# Nanobody mutations at a helical site on ADP-ribose pyrophosphatase

An exposed leucine, set among the charged side chains of a helix, marks this site on ADP-ribose pyrophosphatase from Pseudomonadota. The binder is a nanobody. All structures and binding outcomes here come from a prediction model, and none is measured.

Target sequence: MVKQYDILKKEVAFQGYFRINRYHLKFELYEGGWSKPIVREVFERGVAAAVLLYDPERDQVVLIEQFRVGALGDQRSPWLLEIVAGIIEEGETPADVAKRETLEEAGLPVKKLMPITKYWVSPGGCTETVDLFCAIVDASDAGGVHGLDDEAEDINVVPMAAEEAFKKVRCGEICNAPTIIALQWLELNKELVTL

Starting nanobody: QVQLVESGGGMVQPGGSLRLSCAASGFTFSSYLMSWVRRAPGKGPEWVSVINPNGKLASYADSVEGRFTISRDNAKNTLYLQMNSLKPEDTALYYCARSSKDEGKPYDYWGQGTQVTVSS

Structure prediction before any mutation:
Amino acid sequence: MVKQYDILKKEVAFQGYFRINRYHLKFELYEGGWSKPIVREVFERGVAAAVLLYDPERDQVVLIEQFRVGALGDQRSPWLLEIVAGIIEEGETPADVAKRETLEEAGLPVKKLMPITKYWVSPGGCTETVDLFCAIVDASDAGGVHGLDDEAEDINVVPMAAEEAFKKVRCGEICNAPTIIALQWLELNKELVTL
Amino acid sequence: QVQLVESGGGMVQPGGSLRLSCAASGFTFSSYLMSWVRRAPGKGPEWVSVINPNGKLASYADSVEGRFTISRDNAKNTLYLQMNSLKPEDTALYYCARSSKDEGKPYDYWGQGTQVTVSS
């Protein structure tokens, strides 16, 4: 039996660069009947693609490092080690974004692209989903700082042994969800990832 | 003032070829990644291809890979798209687009587009 819900009203609670909507809704309870009307504030985010870059011949991953304002409250550095990611715009597929962003952010063409999963980032309060991929790349020329000093685009390209990256996940040094999920997937599935 | 002007569109039968050009001015062309984006009737924009600033590396949408080739001539400030083995599905208005340095959007400038029509 598919459980039902009813959206009674949806209104804008905040509109700046980001949007927060206020949903008035009710939904079916597990033991039957309906919930009371409730109100939830929801952070409206788009759909993203994220891509772990892996070189199986060198057994290396290629990560990126950049400043993240959302990480300022941590005792650790707000310059996070991450995987390539970008927003999926109208008329783009997740795979197209993965390929385009890999060239734009890491300076590498994708040789082969494999889907990992799709997930909600934080569905209790946020609409964002991520399509997660692993891409085969040639890491031999990866690295260095690429960015323009007249913009806030300062991305460091960081090639790293795959085992080193796995250890950084296990010890908590890598601490953002798409990077953790992709690296754990690679550690579990490395035999399936062939050229 | 940034300008991008596309040319080379036209009508062609399935299996045919066309070469699009995009003349760029008003910025340092060789410092930017450049893209082709297309818009089929009644649809939103669809990314086709991107090329890095020095022209050595490119990526393609799955729908065109193996058939289309992006290139650039930085001495002439010109972007190209060679389209081979054209299909009716390739019918669209093709735009030259400059990659944005603003993380909030993929492109900051667009041309007016050049129409490509593939039909028998």

Numbering is sequential along each chain and follows no antibody scheme. Initially, binder L33 and L57 lie against that leucine, target L103, while binder W47 rests on target D96 and R100. Binder D62 and E65 form salt bridges with target K99, and binder K101 reaches target L148 and E153. Each step mutates the best design so far, called the reference.

## The CDR3 loop

Step 1, G104→P with Y107→F, is a predicted regression from the reference. In the starting CDR3, G104 grazes target Y17, and Y107 grazes target E92 and R100. The variant cannot be placed reliably. Proline restricts the backbone and phenylalanine lacks tyrosine's hydroxyl, so either mutation could be responsible.

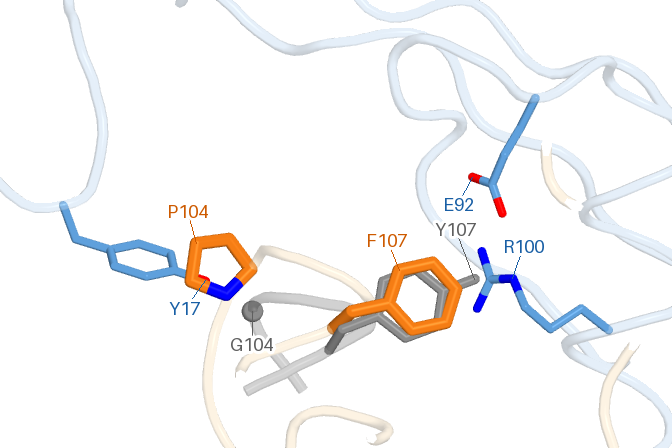
G104→P and Y107→F near target Y17, E92 and R100, with old side chains gray, new ones orange and target residues blue. Here and below, any dashes link polar atoms that lie close in one sampled model; the discussion ignores those that don't recur across predictions.

Per the model, S100→Y with K101→Y in step 2 probably lowers affinity. Binder S100 originally brushes target E153, while K101 lies against target L148 and E153. No dependable pose emerges with the tyrosines. Removing a positive charge beside an acidic residue is a plausible cost.

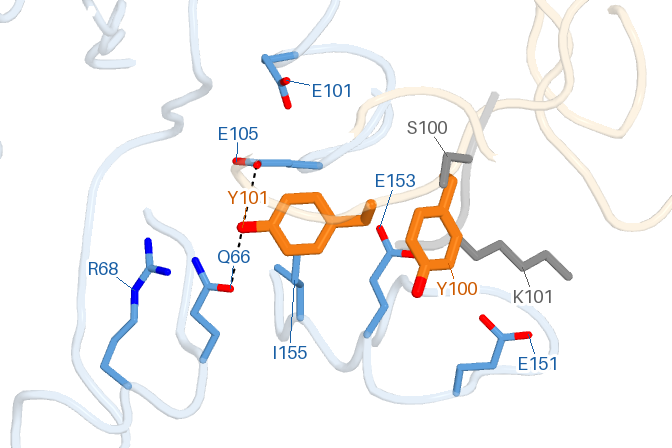
S100→Y and K101→Y, with target residues including E101, E105 and E153.

In step 3, affinity with E103→A and Y107→N is estimated to be lower than that of the reference. Binder E103 has only faint contact with target Q66 and R68, as Y107 does with target E92 and R100. The variant's placement is uncertain, and such light contacts do not explain the decline.

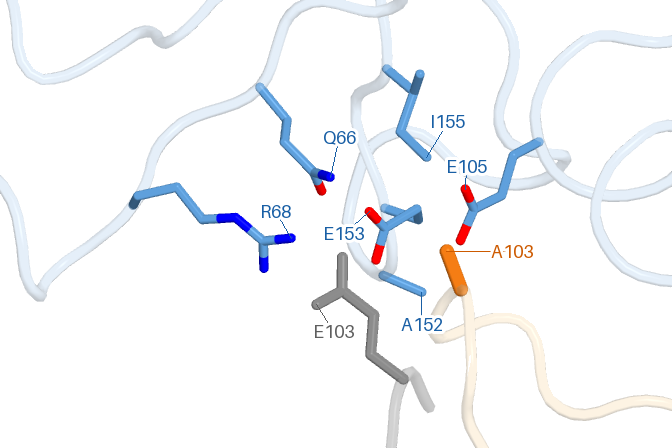
E103→A, with target residues including Q66, R68 and E153.

## The helix face and neighboring loops

As a result of S59→I in step 4, predicted affinity is lost. This CDR2 serine sits just within reach of target K99, L103, P109 and V110. With isoleucine the model settles on no pose, possibly because a branched side chain crowds the helix. The starting design remains the reference.

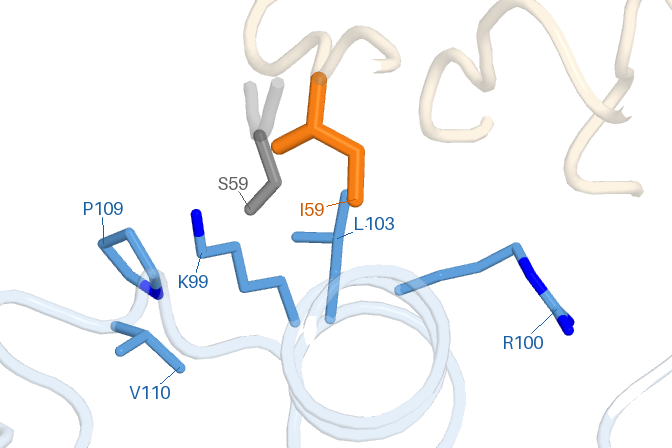
S59→I beside target K99, L103, P109 and V110.

Step 5 introduces L33→F with S100→Y, which tends to improve modelled binding. In CDR1, F33 keeps leucine's contacts with target L103 and E104, presumably offering them a broader nonpolar face. Binder Y100 finds no consistent partner, whereas the serine brushes target E153.

Elsewhere, binder P45 meets target E90, binder W47 forms a backbone-to-backbone hydrogen bond with target G91, and binder K101 gains a salt bridge to target E153. This step alone cannot divide the credit, and both mutations are carried forward.

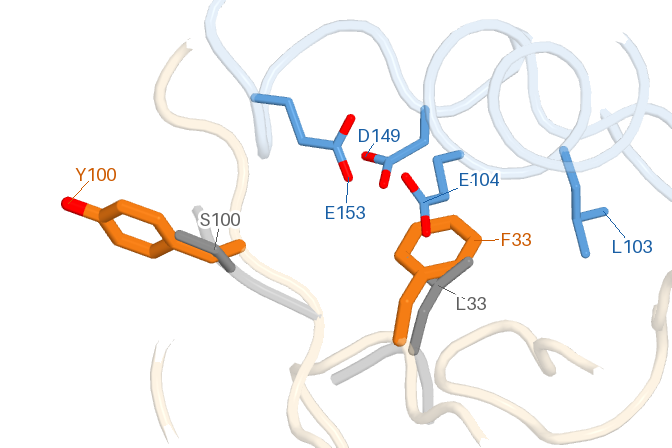
L33→F and S100→Y with target L103, E104, D149 and E153.

Step 6, S59→A with E103→D, is a predicted improvement on the reference. Binder A59 settles against target L103, which serine only skims. The shorter binder D103 gives up glutamate's backbone hydrogen bond and most of its contact with target Y17.

In the framework, W47 gains contact with target E92, and D62 gains a backbone hydrogen bond to target D96, although this brings two negative charges close. A snugger fit along the helix may outweigh the losses. Both mutations enter the reference.

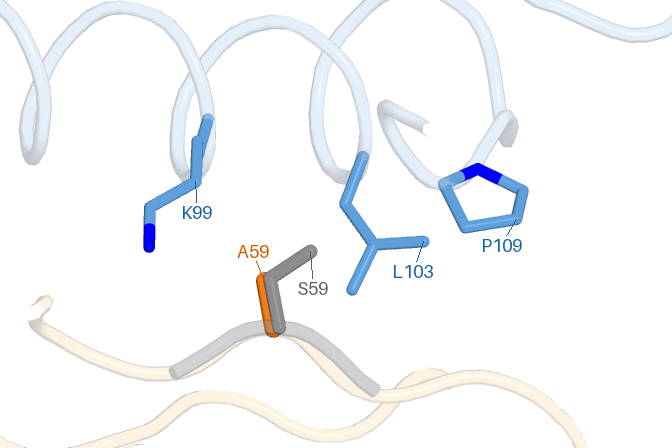
S59→A beside target K99, L103 and P109.

Per the model, the reversal D103→E in step 7 probably does not alter affinity. Glutamate restores the packing and backbone hydrogen bond with target Y17, which aspartate scarcely reaches. Those contacts therefore appear to add little, and the reference keeps D103.

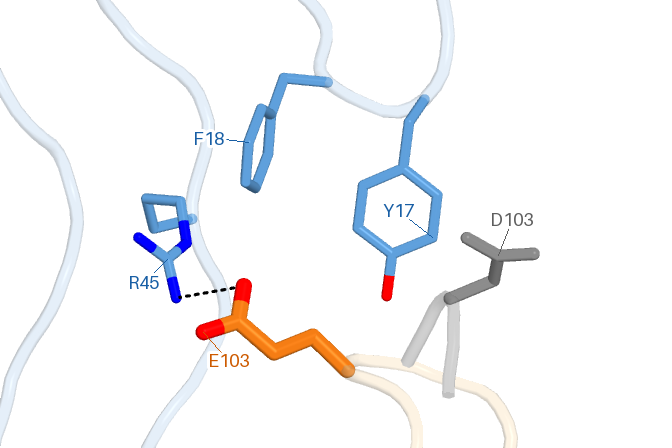
D103→E near target Y17, F18 and R45, with the old binder laid onto the new pose.

In step 8, affinity with F33→P and Y100→F is estimated to be far lower than that of the reference. Binder F33 covers target L103, E104 and L148, whereas Y100 only grazes target D150. The variant has no reliable pose. Proline is the likelier cause, since it removes a well-packed ring and constrains CDR1, but its effect is not isolated.

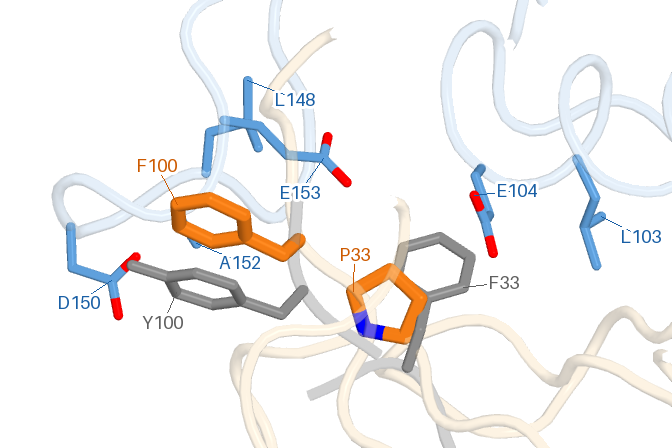
F33→P and Y100→F, with target residues including L103, E104, L148 and D150.

With D103→F in step 9, predicted affinity is neither gained nor lost. The new ring lies against target Y17 and F18, replacing aspartate's marginal contact with Y17. Aromatic neighbors suit phenylalanine chemically, yet the added packing brings no evident benefit and the mutation is not kept.

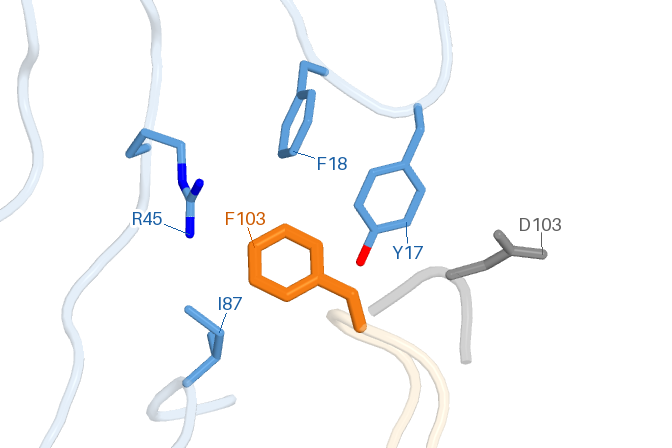
D103→F near target Y17, F18, R45 and I87, with the old binder laid onto the new pose.

Step 10 makes the reversals A59→S and Y100→S, which together tend to leave modelled binding alone. Binder S59 loosens the contact with target L103, and S100 brushes target L148 where tyrosine brushes D150. The framework contacts gained in step 6 disappear, while binder V50 meets target R100 and binder S99 hydrogen-bonds to target E104.

These exchanges may offset each other. The apparent dispensability of Y100 also points indirectly to F33 as the useful mutation in step 5. The reference retains A59 and Y100.

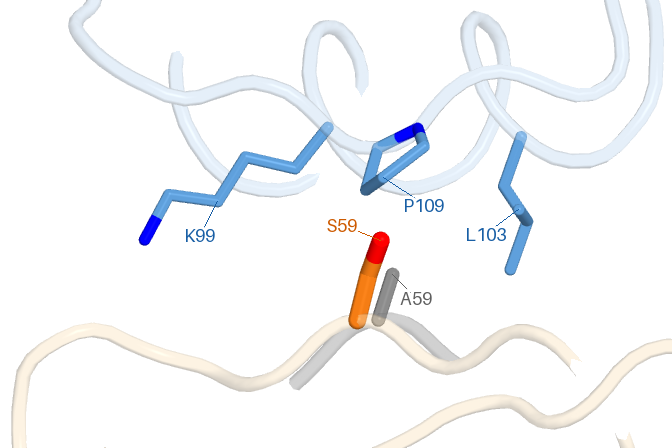
A59→S beside target K99, L103 and P109.

## The CDR2 edge and the acidic patch

Step 11, L57→Y, is a predicted improvement on the reference. Tyrosine preserves leucine's packing against target L103 and P109 and adds a hydrogen bond to target D141. Either the ring, a good partner for proline and leucine, or the hydroxyl could account for the gain. Y57 is carried forward.

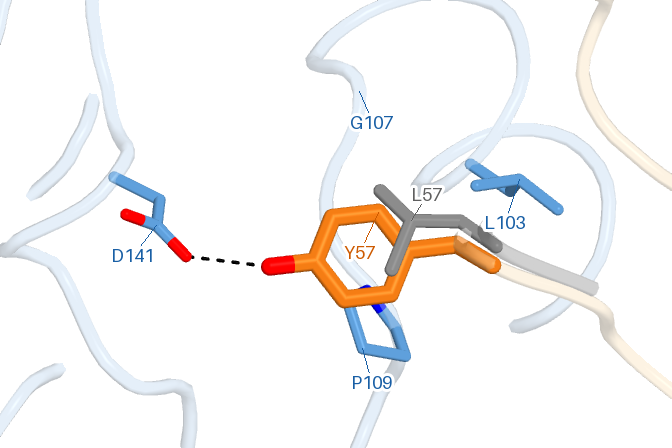
L57→Y with target L103, G107, P109 and D141.

Per the model, K101→Y with D103→Q in step 12 probably lowers affinity sharply. In the reference, binder K101 forms salt bridges with target E101, E105 and E153 and lies along L148. Tyrosine trades these for packing and a hydrogen bond at target E104. Binder Q103 stays against target Y17 but lacks the backbone hydrogen bond that D103 makes in this reference.

Because binder position 103 tolerates other residues, the likely cause is the loss of a positive charge among clustered glutamates, consistent with step 2. Neither mutation is kept.

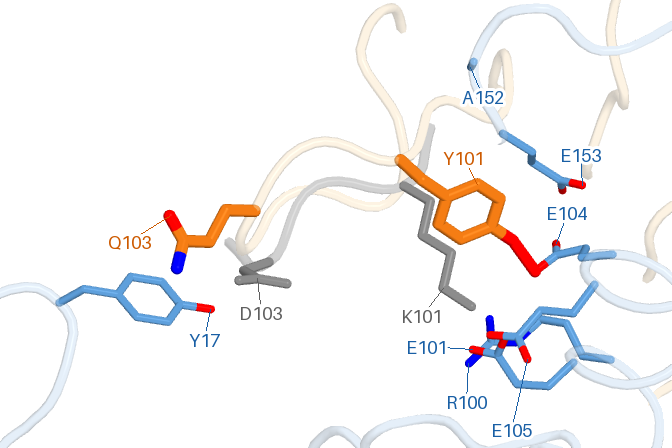
K101→Y and D103→Q, with target residues including Y17, E101, E104, E105 and E153.

In step 13, affinity with D103→K and G104→A is estimated to be close to that of the reference. Both binder positions lose their backbone hydrogen bonds to target Y17 and keep only a glancing contact. Even a charge reversal is tolerated, suggesting that this stretch of CDR3 contributes little. The reference stands.

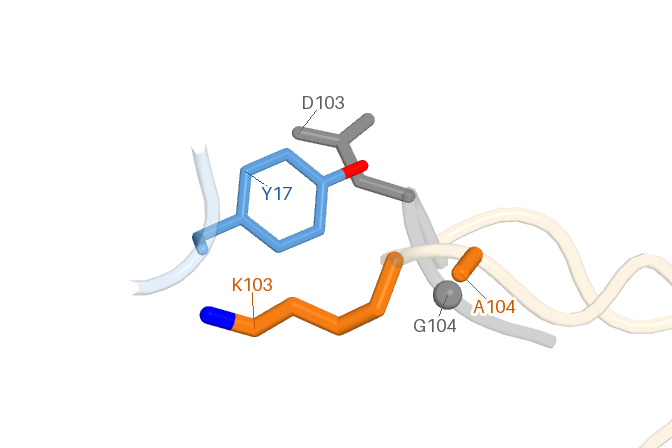
D103→K and G104→A beside target Y17.

## Side chains around target L103 and E104

As a result of A59→Q in step 14, predicted affinity is lost. Alanine rests on target K99 in the reference. Glutamine also reaches target L103, P109 and V110 and hydrogen-bonds to the V110 backbone, while binder G104 loses its bond to target Y17. As with isoleucine, extra bulk may disturb how the nanobody sits, despite the added local contacts. A59 stays.

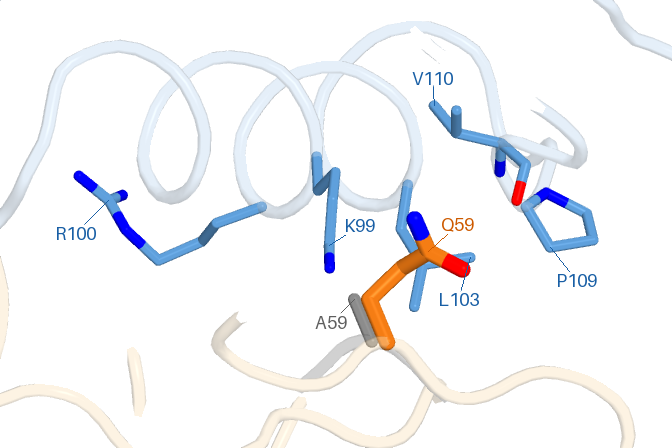
A59→Q among target K99, R100, L103, P109 and V110.

Step 15 pairs F33→P with S99→W, which tends to worsen modelled binding greatly. Proline surrenders the ring's contacts with target L103 and L148 and hardly reaches E104. Tryptophan packs against and hydrogen-bonds to target E104, which serine only grazes. Binder V50 and N52 gain contacts on the helix, but binder K101 loses its packing on target L148.

Both variants containing P33 fare very poorly, which implicates the proline, although a cost from tryptophan cannot be excluded. The reference is unchanged.

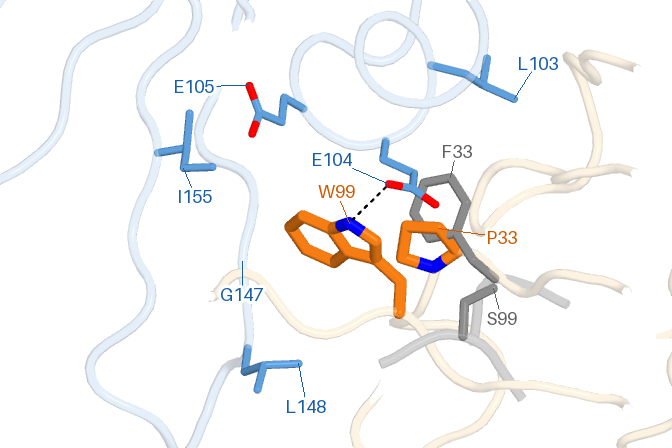
F33→P and S99→W, with target residues including L103, E104, E105 and L148.

Step 16, V50→Y, is a large predicted regression from the reference. The CDR2 valine lightly touches target R100, L103 and E104, and the tyrosine variant cannot be positioned with confidence. The space facing the helix is probably too shallow for a ring, and V50 stays.

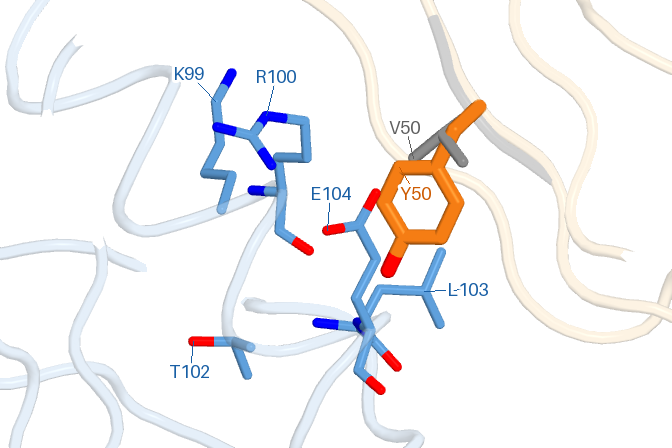
V50→Y near target R100, L103 and E104, with the variant laid onto the earlier design's pose.

Per the model, Y57→F in step 17 probably does not alter affinity. Phenylalanine still lies against target L103 and P109 but cannot hydrogen-bond to target D141, and the bond from binder G104 to target Y17 also lapses. The gain in step 11 thus seems to come mainly from the ring. The reference keeps Y57.

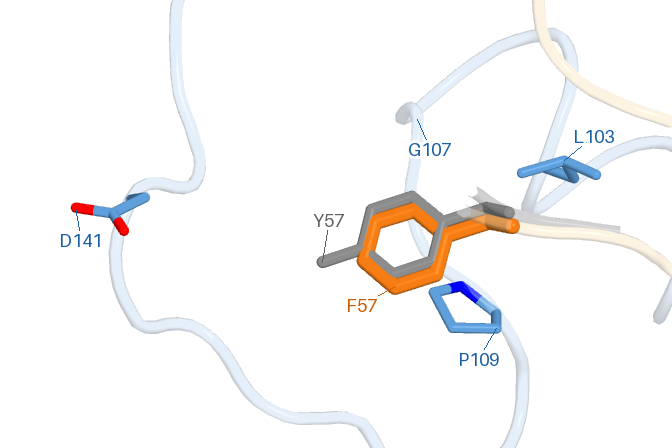
Y57→F with target L103, G107, P109 and D141.

In step 18, the V50→T variant's affinity is estimated to be close to that of the reference. Threonine presses on target L103, which valine only skims, while binder Y57 loses its contact there. Threonine is about the size of valine, supporting the inference that size matters more than polarity at this position. The mutation is not adopted.

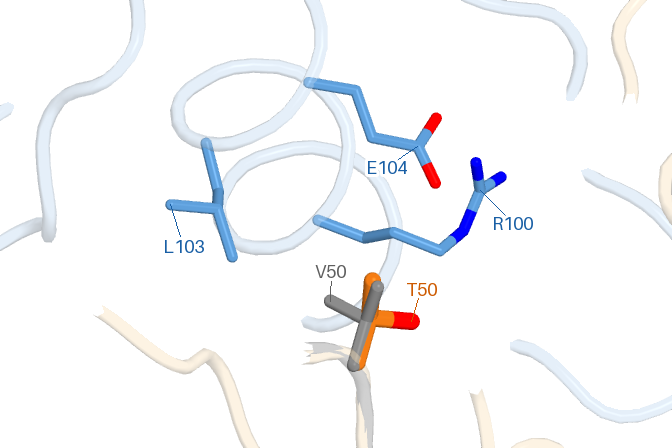
V50→T facing target R100, L103 and E104.

## The whole interface

The best design is the one from step 11, carrying L33→F, L57→Y, S59→A, S100→Y and E103→D. It is predicted to bind far better than the starting nanobody, and its interface is modelled with moderate confidence.

Final nanobody: QVQLVESGGGMVQPGGSLRLSCAASGFTFSSYFMSWVRRAPGKGPEWVSVINPNGKYAAYADSVEGRFTISRDNAKNTLYLQMNSLKPEDTALYYCARSYKDDGKPYDYWGQGTQVTVSS

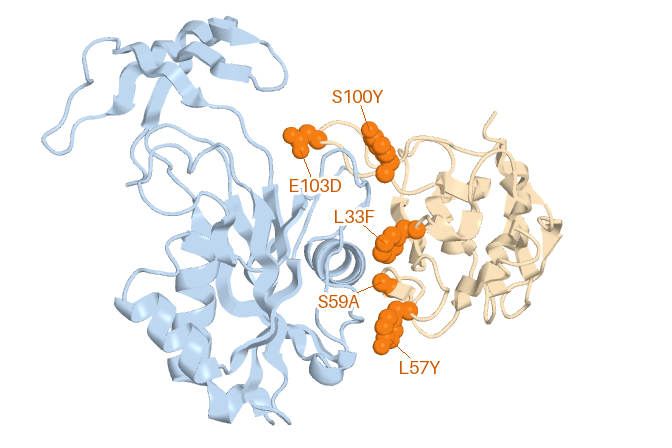
The final complex, with the target pale blue, the binder pale orange and side chains that differ from the start as orange spheres.

The predictions favor aromatic rings at binder positions 33 and 57, both against target L103, with the first extending to E104 and L148 and the second to P109. They also favor lysine at binder position 101, facing target E101, E105 and E153. The evidence at positions 33 and 101 comes from paired mutations and is less direct than that at 57. Framework W47, Y60, D62 and E65 hold the helix around target D96, K99 and R100, although no step tests them.

Binder positions 50 and 59 do best with small side chains: valine or threonine at 50, and alanine or serine at 59. Binder position 103 accepts varied chemistry, and extra contact with target Y17 brings no predicted gain. The changes to avoid are bulk at 50 or 59, proline at 33 and loss of the positive charge at 101, with some caution over replacing Y107.